Our target is Immunity protein 22 from Bacillales, and the surface our binder covers is largely acidic. Aspartates and glutamates are spread over its helices, strands and loops, with a few hydrophobic side chains among them.

Here is the target: MENPGVMSLWRGNFRTKQSLKEYVEINFDKIGDRIQSKFMRDFNIDFIDYNQDLLESTLIENSTTSLTNLLNGSSYEAEILSQFVEHYREELPETYDSIIRLYDFGYDGEIDEVKFKSGNLIYMGSVVYEEWDE

And here is our starting minibinder, 66 residues long: MSMLEMLKQMEKDFKALVRELKRRHREEQRALGGPQPESVAEFRAFLRALITPFDRMMHRLYQLAQ

A model of the two together, with the target as the first chain:
Amino acid sequence: MENPGVMSLWRGNFRTKQSLKEYVEINFDKIGDRIQSKFMRDFNIDFIDYNQDLLESTLIENSTTSLTNLLNGSSYEAEILSQFVEHYREELPETYDSIIRLYDFGYDGEIDEVKFKSGNLIYMGSVVYEEWDE
Amino acid sequence: MSMLEMLKQMEKDFKALVRELKRRHREEQRALGGPQPESVAEFRAFLRALITPFDRMMHRLYQLAQ
């Protein structure tokens, strides 16, 4: 659900930048109708509930257990890193090569993890990154 | 401004309109004490009916700009 000042985080393994790009990209069919990304379909997210311009995806060259390394270079890095480290600790139990960040969006779906033939994606929660004051 | 730059500006302006419509709807829902399920469903349908024709128009315009 769109939620100003809230961001939602996913960690995963995609192996290549192209696989991650293809997973999150939106396409259009022959007449111009929106084809939702596989990411949105897998987590049951409607295109009207989020802003694609506020989706950031990153694949790092070497997989890591470190949240600091996974979130390096994120928008609002200082605000979000401290909150996720508090919840998950700095070191995750397994290695990951990818992060998906969706700003102004609070994920409230029932799907926590999706597994692929050669990877996975895991929802990590949502945090306030900016106090919203309409 | 080039044709392609004009089309990108149109998309930016449309996205800003959609964001403003969403903001106003949130204010109205807050004034009513929180999300009203029927109003939320009606607003979502309205947004879909607004966005789909715009996407189709932009798709055609980008094809003509090629």

The binder touches the target with two helices: the first mainly reaches target E2, D53 and E134, while the second covers target residues 28–34 and 46–49. Every structure and binding effect here is computed rather than measured. Each step starts from the best design so far and is compared with it.

## Step 1: Position 51

I51→V is predicted to be damaging, so we keep the starting design. In the second helix, valine still touches target F47, but with one carbon fewer it probably fills the space less well. Farther away, binder R26 loses its salt bridge to target E134.

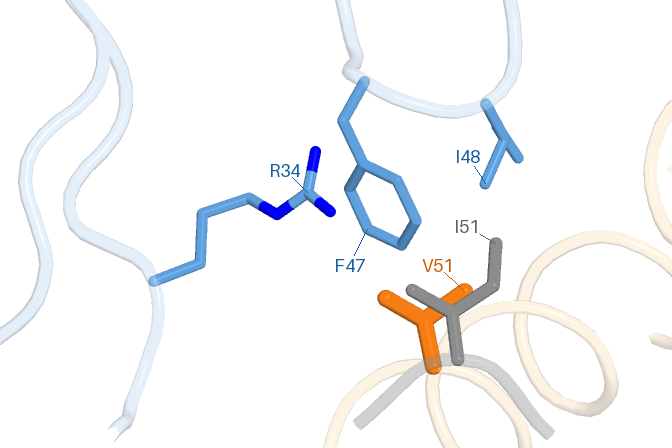
I51→V beside target R34, F47 and I48, with the old side chain gray, the new one orange and target residues blue. Only one of the repeated predictions is pictured each time, with dashes for its possible hydrogen bonds; some don't hold up in repeat predictions, and the text doesn't count them.

## Step 2: Positions 15, 26 and 59

With K15→R + R26→I + H59→Y, computed binding goes down, and we keep none of them. Originally, K15 pairs with target D53, R26 with target E2 and E134, and H59 hydrogen-bonds to the backbone of target K30. Isoleucine cannot replace arginine's charge, but the variant has no reliable placement, so the cause stays open.

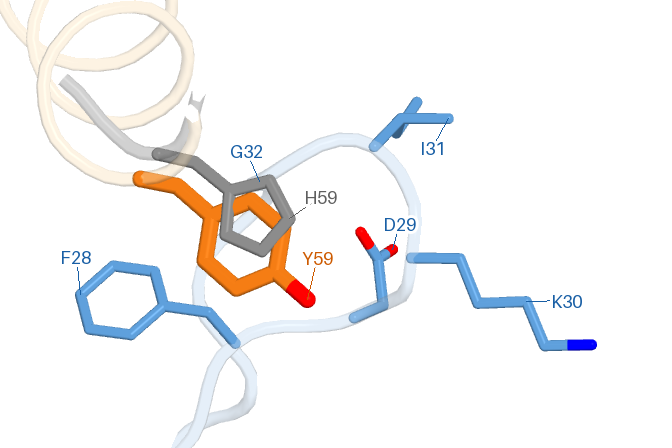
H59→Y beside target residues F28 through G32.

## Step 3: Position 55

D55→E is predicted to be tolerated, with no advantage, so aspartate stays. The longer acid still pairs with target R34 and touches target F28, which suggests either length serves here. Binder H59 loses its contact with target I31 and its hydrogen bond to target K30, at no evident net cost.

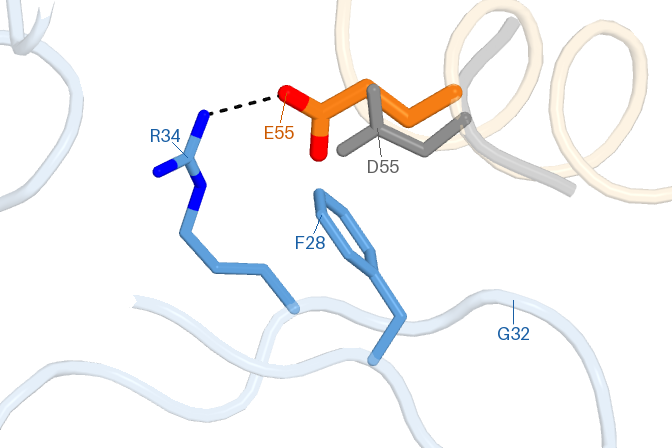
D55→E with target F28, G32 and R34.

## Step 4: Positions 15 and 44

K15→G + R44→N gives a predicted loss and is set aside. Both changes remove positive charges, one facing target D53 and the other target D46 and D49. The new arrangement is uncertain, but lost salt bridges are a plausible cause, as is glycine's tendency to loosen a helix.

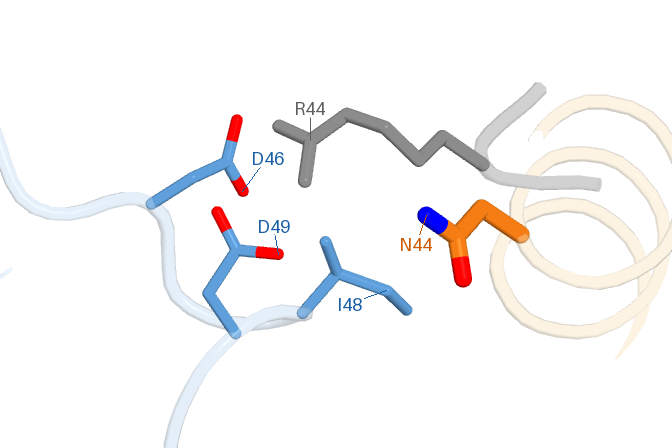
R44→N with target D46, I48 and D49.

## Step 5: Positions 51 and 52

I51→V + T52→L is predicted to destabilize the complex, so the starting design stands. Threonine only grazes target D33, whereas leucine joins valine against target F47. Valine alone already brings a predicted loss, and this extra hydrophobic contact does not rescue it.

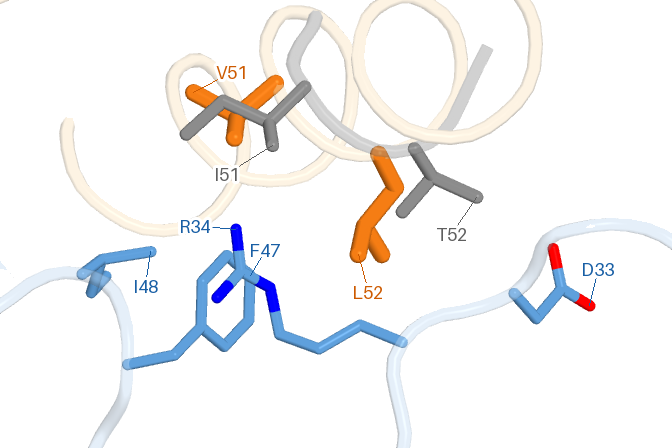
I51→V + T52→L near target D33, R34, F47 and I48.

## Step 6: Positions 19, 27 and 56

R19→K + E27→K + R56→K is predicted to be advantageous, and all three go forward. In the first helix, position 19 goes from brushing target N51 to resting against target W132. Replacing E27 removes a negative charge near target E134, plausibly easing repulsion, although the lysine finds no steady partner. In the second helix, K56 keeps the salt bridge to target D33 and hydrogen-bonds to the backbone of target I31. Because they arrive together, we cannot divide the credit.

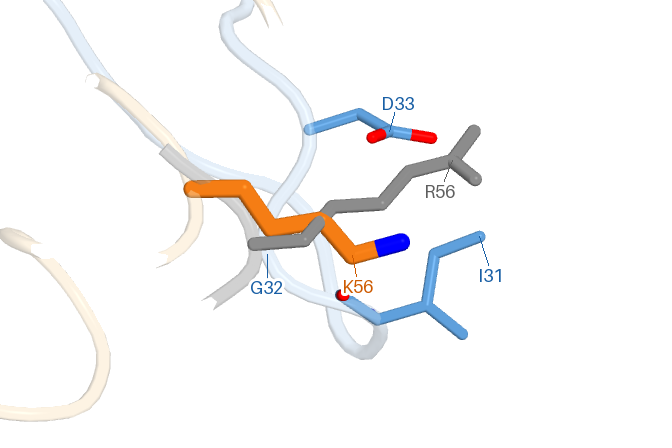
R56→K beside target I31, G32 and D33.

## Step 7: Positions 15, 26 and 30

K15→T + R26→Y + R30→I brings a large predicted loss, and we discard it. K15 had paired with target D53, and both arginines with target E134. The model cannot place this variant with confidence, perhaps because its first helix has lost so much of the charge that complements the target.

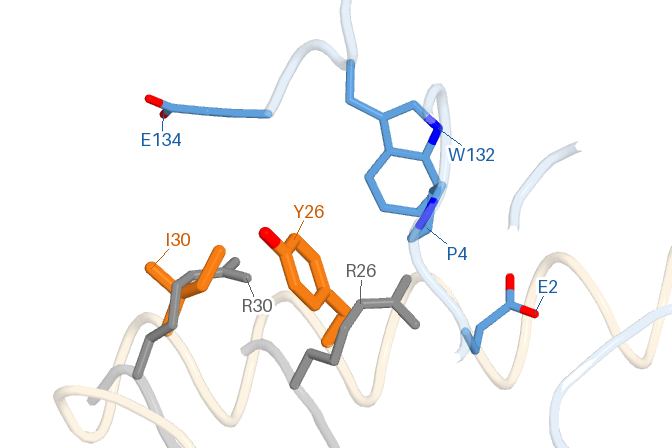
R26→Y + R30→I with target E2, P4, W132 and E134.

## Step 8: Positions 52 and 60

After T52→L + R60→W, computed binding is about level, and neither is adopted. Leucine turns a glancing contact with target F47 into packing, while tryptophan gives up arginine's hydrogen bond to the backbone of target I31. The effects may cancel, or both may be small.

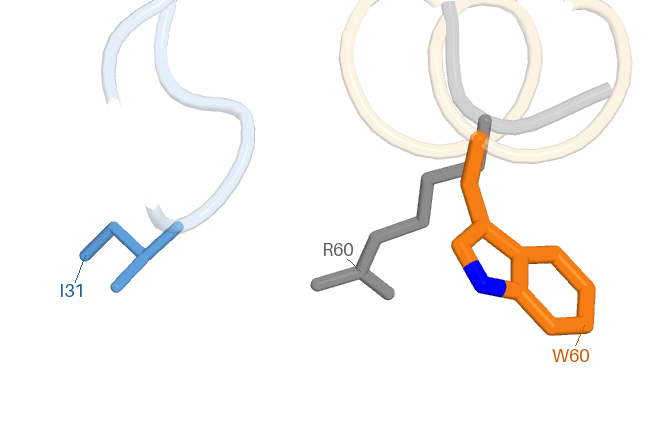
R60→W near target I31.

## Step 9: Position 22

K22→H is predicted to stabilize the complex and gives us a new best design so far. In the first helix, histidine still touches target E2 and hydrogen-bonds to the backbone of target I48, though the salt bridge to E2 goes. Meanwhile, binder K15 gains packing and a hydrogen bond with target N51, and binder K19 reaches target P4. The compact ring may let its neighbors settle better.

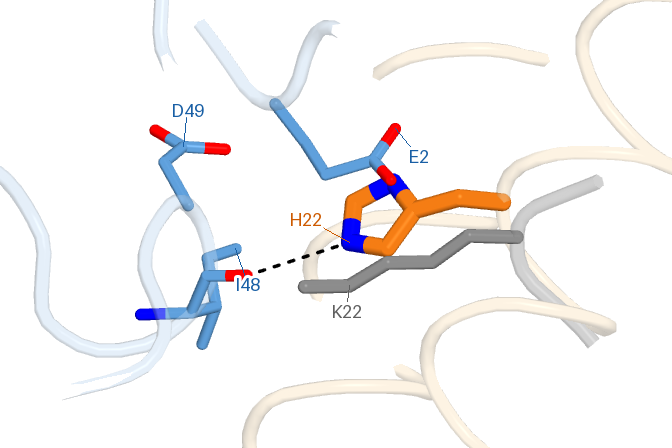
K22→H with target E2, I48 and D49.

## Step 10: Position 56

K56→R makes the design less likely to bind, by the model, so lysine stays. Both side chains touch target I31 and G32 and pair with target D33, so the local contacts do not explain it. Binder H59 gains contacts while binder K15 lets go of target N51, hinting that the bulkier arginine shifts the binder.

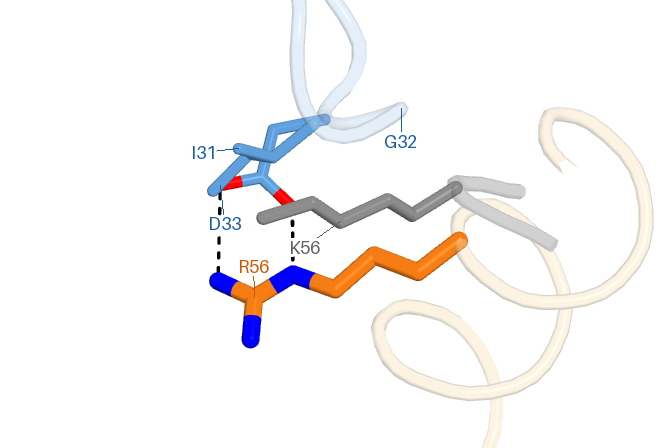
K56→R with target I31, G32 and D33.

## Step 11: Position 60

R60→M is predicted to be neutral, and we retain arginine. Methionine loses the hydrogen bond to the backbone of target I31 and makes no lasting contact of its own. That bond therefore seems to contribute little, which also fits the tryptophan in step 8.

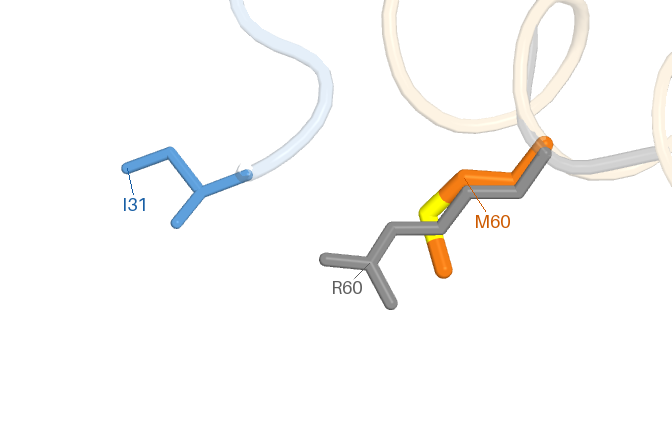
R60→M near target I31.

## Step 12: Positions 32 and 56

Computed binding goes down with L32→K + K56→R, and both are dropped. Binder position 32 has no steady partner either way, while arginine repeats lysine's contacts at 56. As in step 10, binder K15 loses its hydrogen bond to target N51. The arginine alone could account for this result.

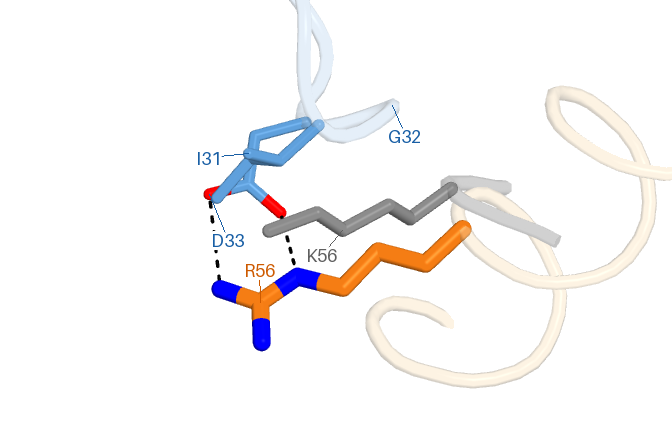
K56→R beside target I31, G32 and D33.

## Step 13: Position 51

I51→G is predicted to be severely damaging, so isoleucine remains. Its side chain lies against target F47 and I48, and without it the model finds no convincing complex. Taken with valine, this suggests the position needs hydrophobic bulk, although glycine may also weaken the helix.

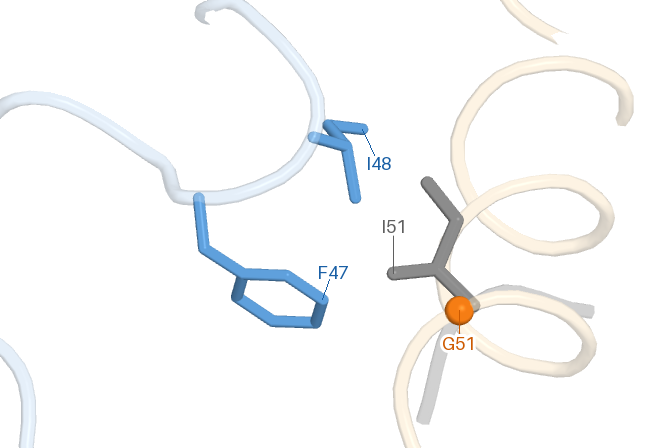
I51→G laid onto the earlier design's pose, with target F47 and I48.

## Step 14: Positions 53 and 62

P53→S + Y62→R yields a predicted gain, and we carry both forward. Neither position holds a steady target contact, before or after. Removing proline could relax the second helix, and arginine adds positive charge toward an acidic target, but neither idea is tested alone. Between them, binder H59 leaves target F28 for target I31 and G32, and regains its hydrogen bond to the backbone of target K30.

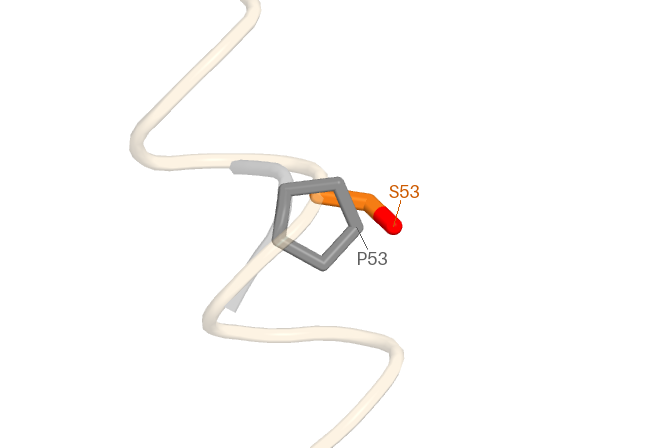
P53→S, with no target residue close enough to be drawn.

## Step 15: Position 22

H22→K is a predicted loss, so we keep histidine. Lysine restores the salt bridge to target E2, but binder K19 loses target D104 and W132, and binder K15 stops touching target N51. As in step 9, the neighbors' fit appears to outweigh this one charge pair.

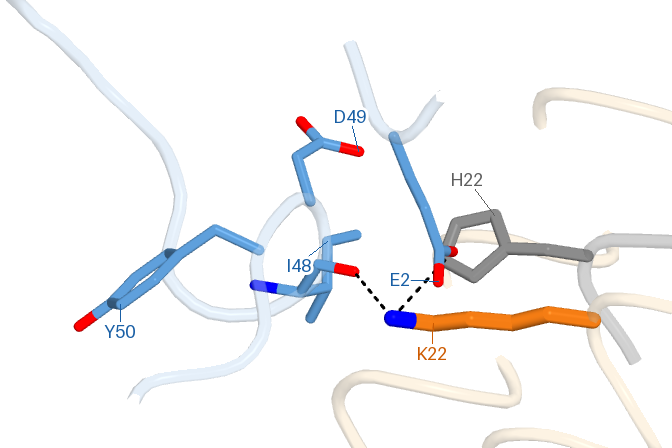
H22→K with target E2, I48, D49 and Y50.

## Step 16: Positions 30, 44 and 48

With R30→D + R44→M + R48→P, computed binding falls steeply, and all three are rejected. The arginines had supplied salt bridges to target E134, D46 and D49. We have no trustworthy structure for the variant, but aspartate may repel E134, methionine has no charge to offer, and proline probably disrupts the second helix.

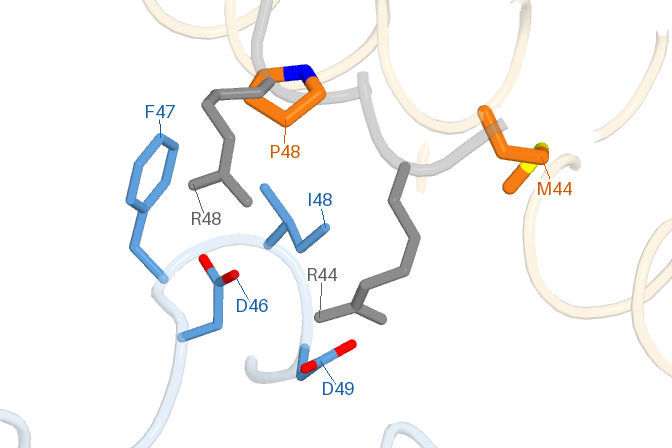
R44→M + R48→P laid onto the earlier design's pose, with target D46, F47, I48 and D49.

## Step 17: Positions 30, 47 and 55

R30→H + L47→P + D55→P is predicted to destabilize the complex greatly and is not kept. Beforehand, R30 pairs with target E134, L47 leans on target I48, and D55 pairs with target R34. The variant's placement is unresolved, but two prolines could well break the second helix, besides removing those side chains.

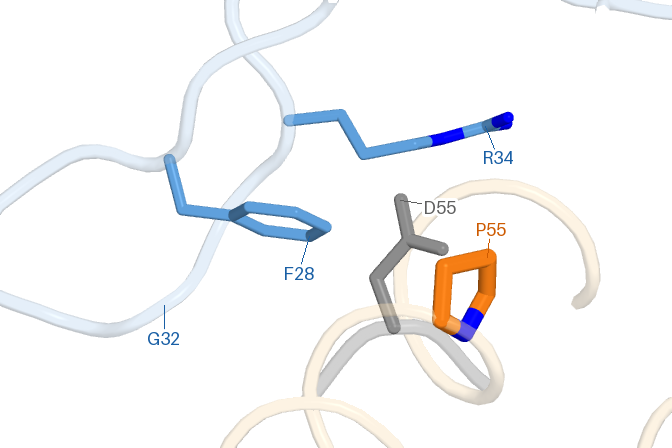
D55→P with target F28, G32 and R34.

## What this target wants

The best design overall comes from step 14 and is predicted to bind far better than the start. It carries R19→K + K22→H + E27→K + P53→S + R56→K + Y62→R.

Here is its sequence: MSMLEMLKQMEKDFKALVKELHRRHRKEQRALGGPQPESVAEFRAFLRALITSFDKMMHRLRQLAQ

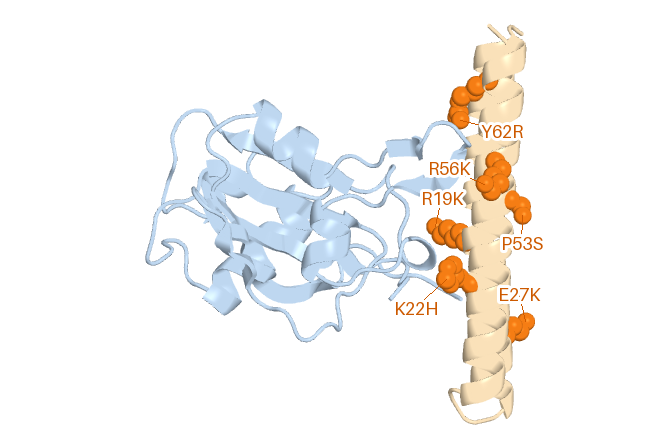
The whole final complex, with the target pale blue, the binder pale orange and side chains that differ from the start as orange spheres.

So what do the predictions favor? First, positive side chains opposite the target's acids: binder K15 at D53, K19 at D104, R26 at E2 and E134, R30 at E134, R44 and R48 around D46, and K56 at D33. Second, hydrophobic bulk against target F47 and I48, supplied by binder I51 with L47 alongside. Third, an acid at binder position 55 to meet target R34, with binder H59 nearby bonding to the target's backbone.

Shape matters too: the model prefers histidine to lysine at binder position 22 and lysine to arginine at 56, while position 60 is forgiving. The predictions argue against shrinking binder I51 and, on the evidence of combined changes, against stripping away the paired positive charges, placing acids near target E134, or putting proline in the second helix.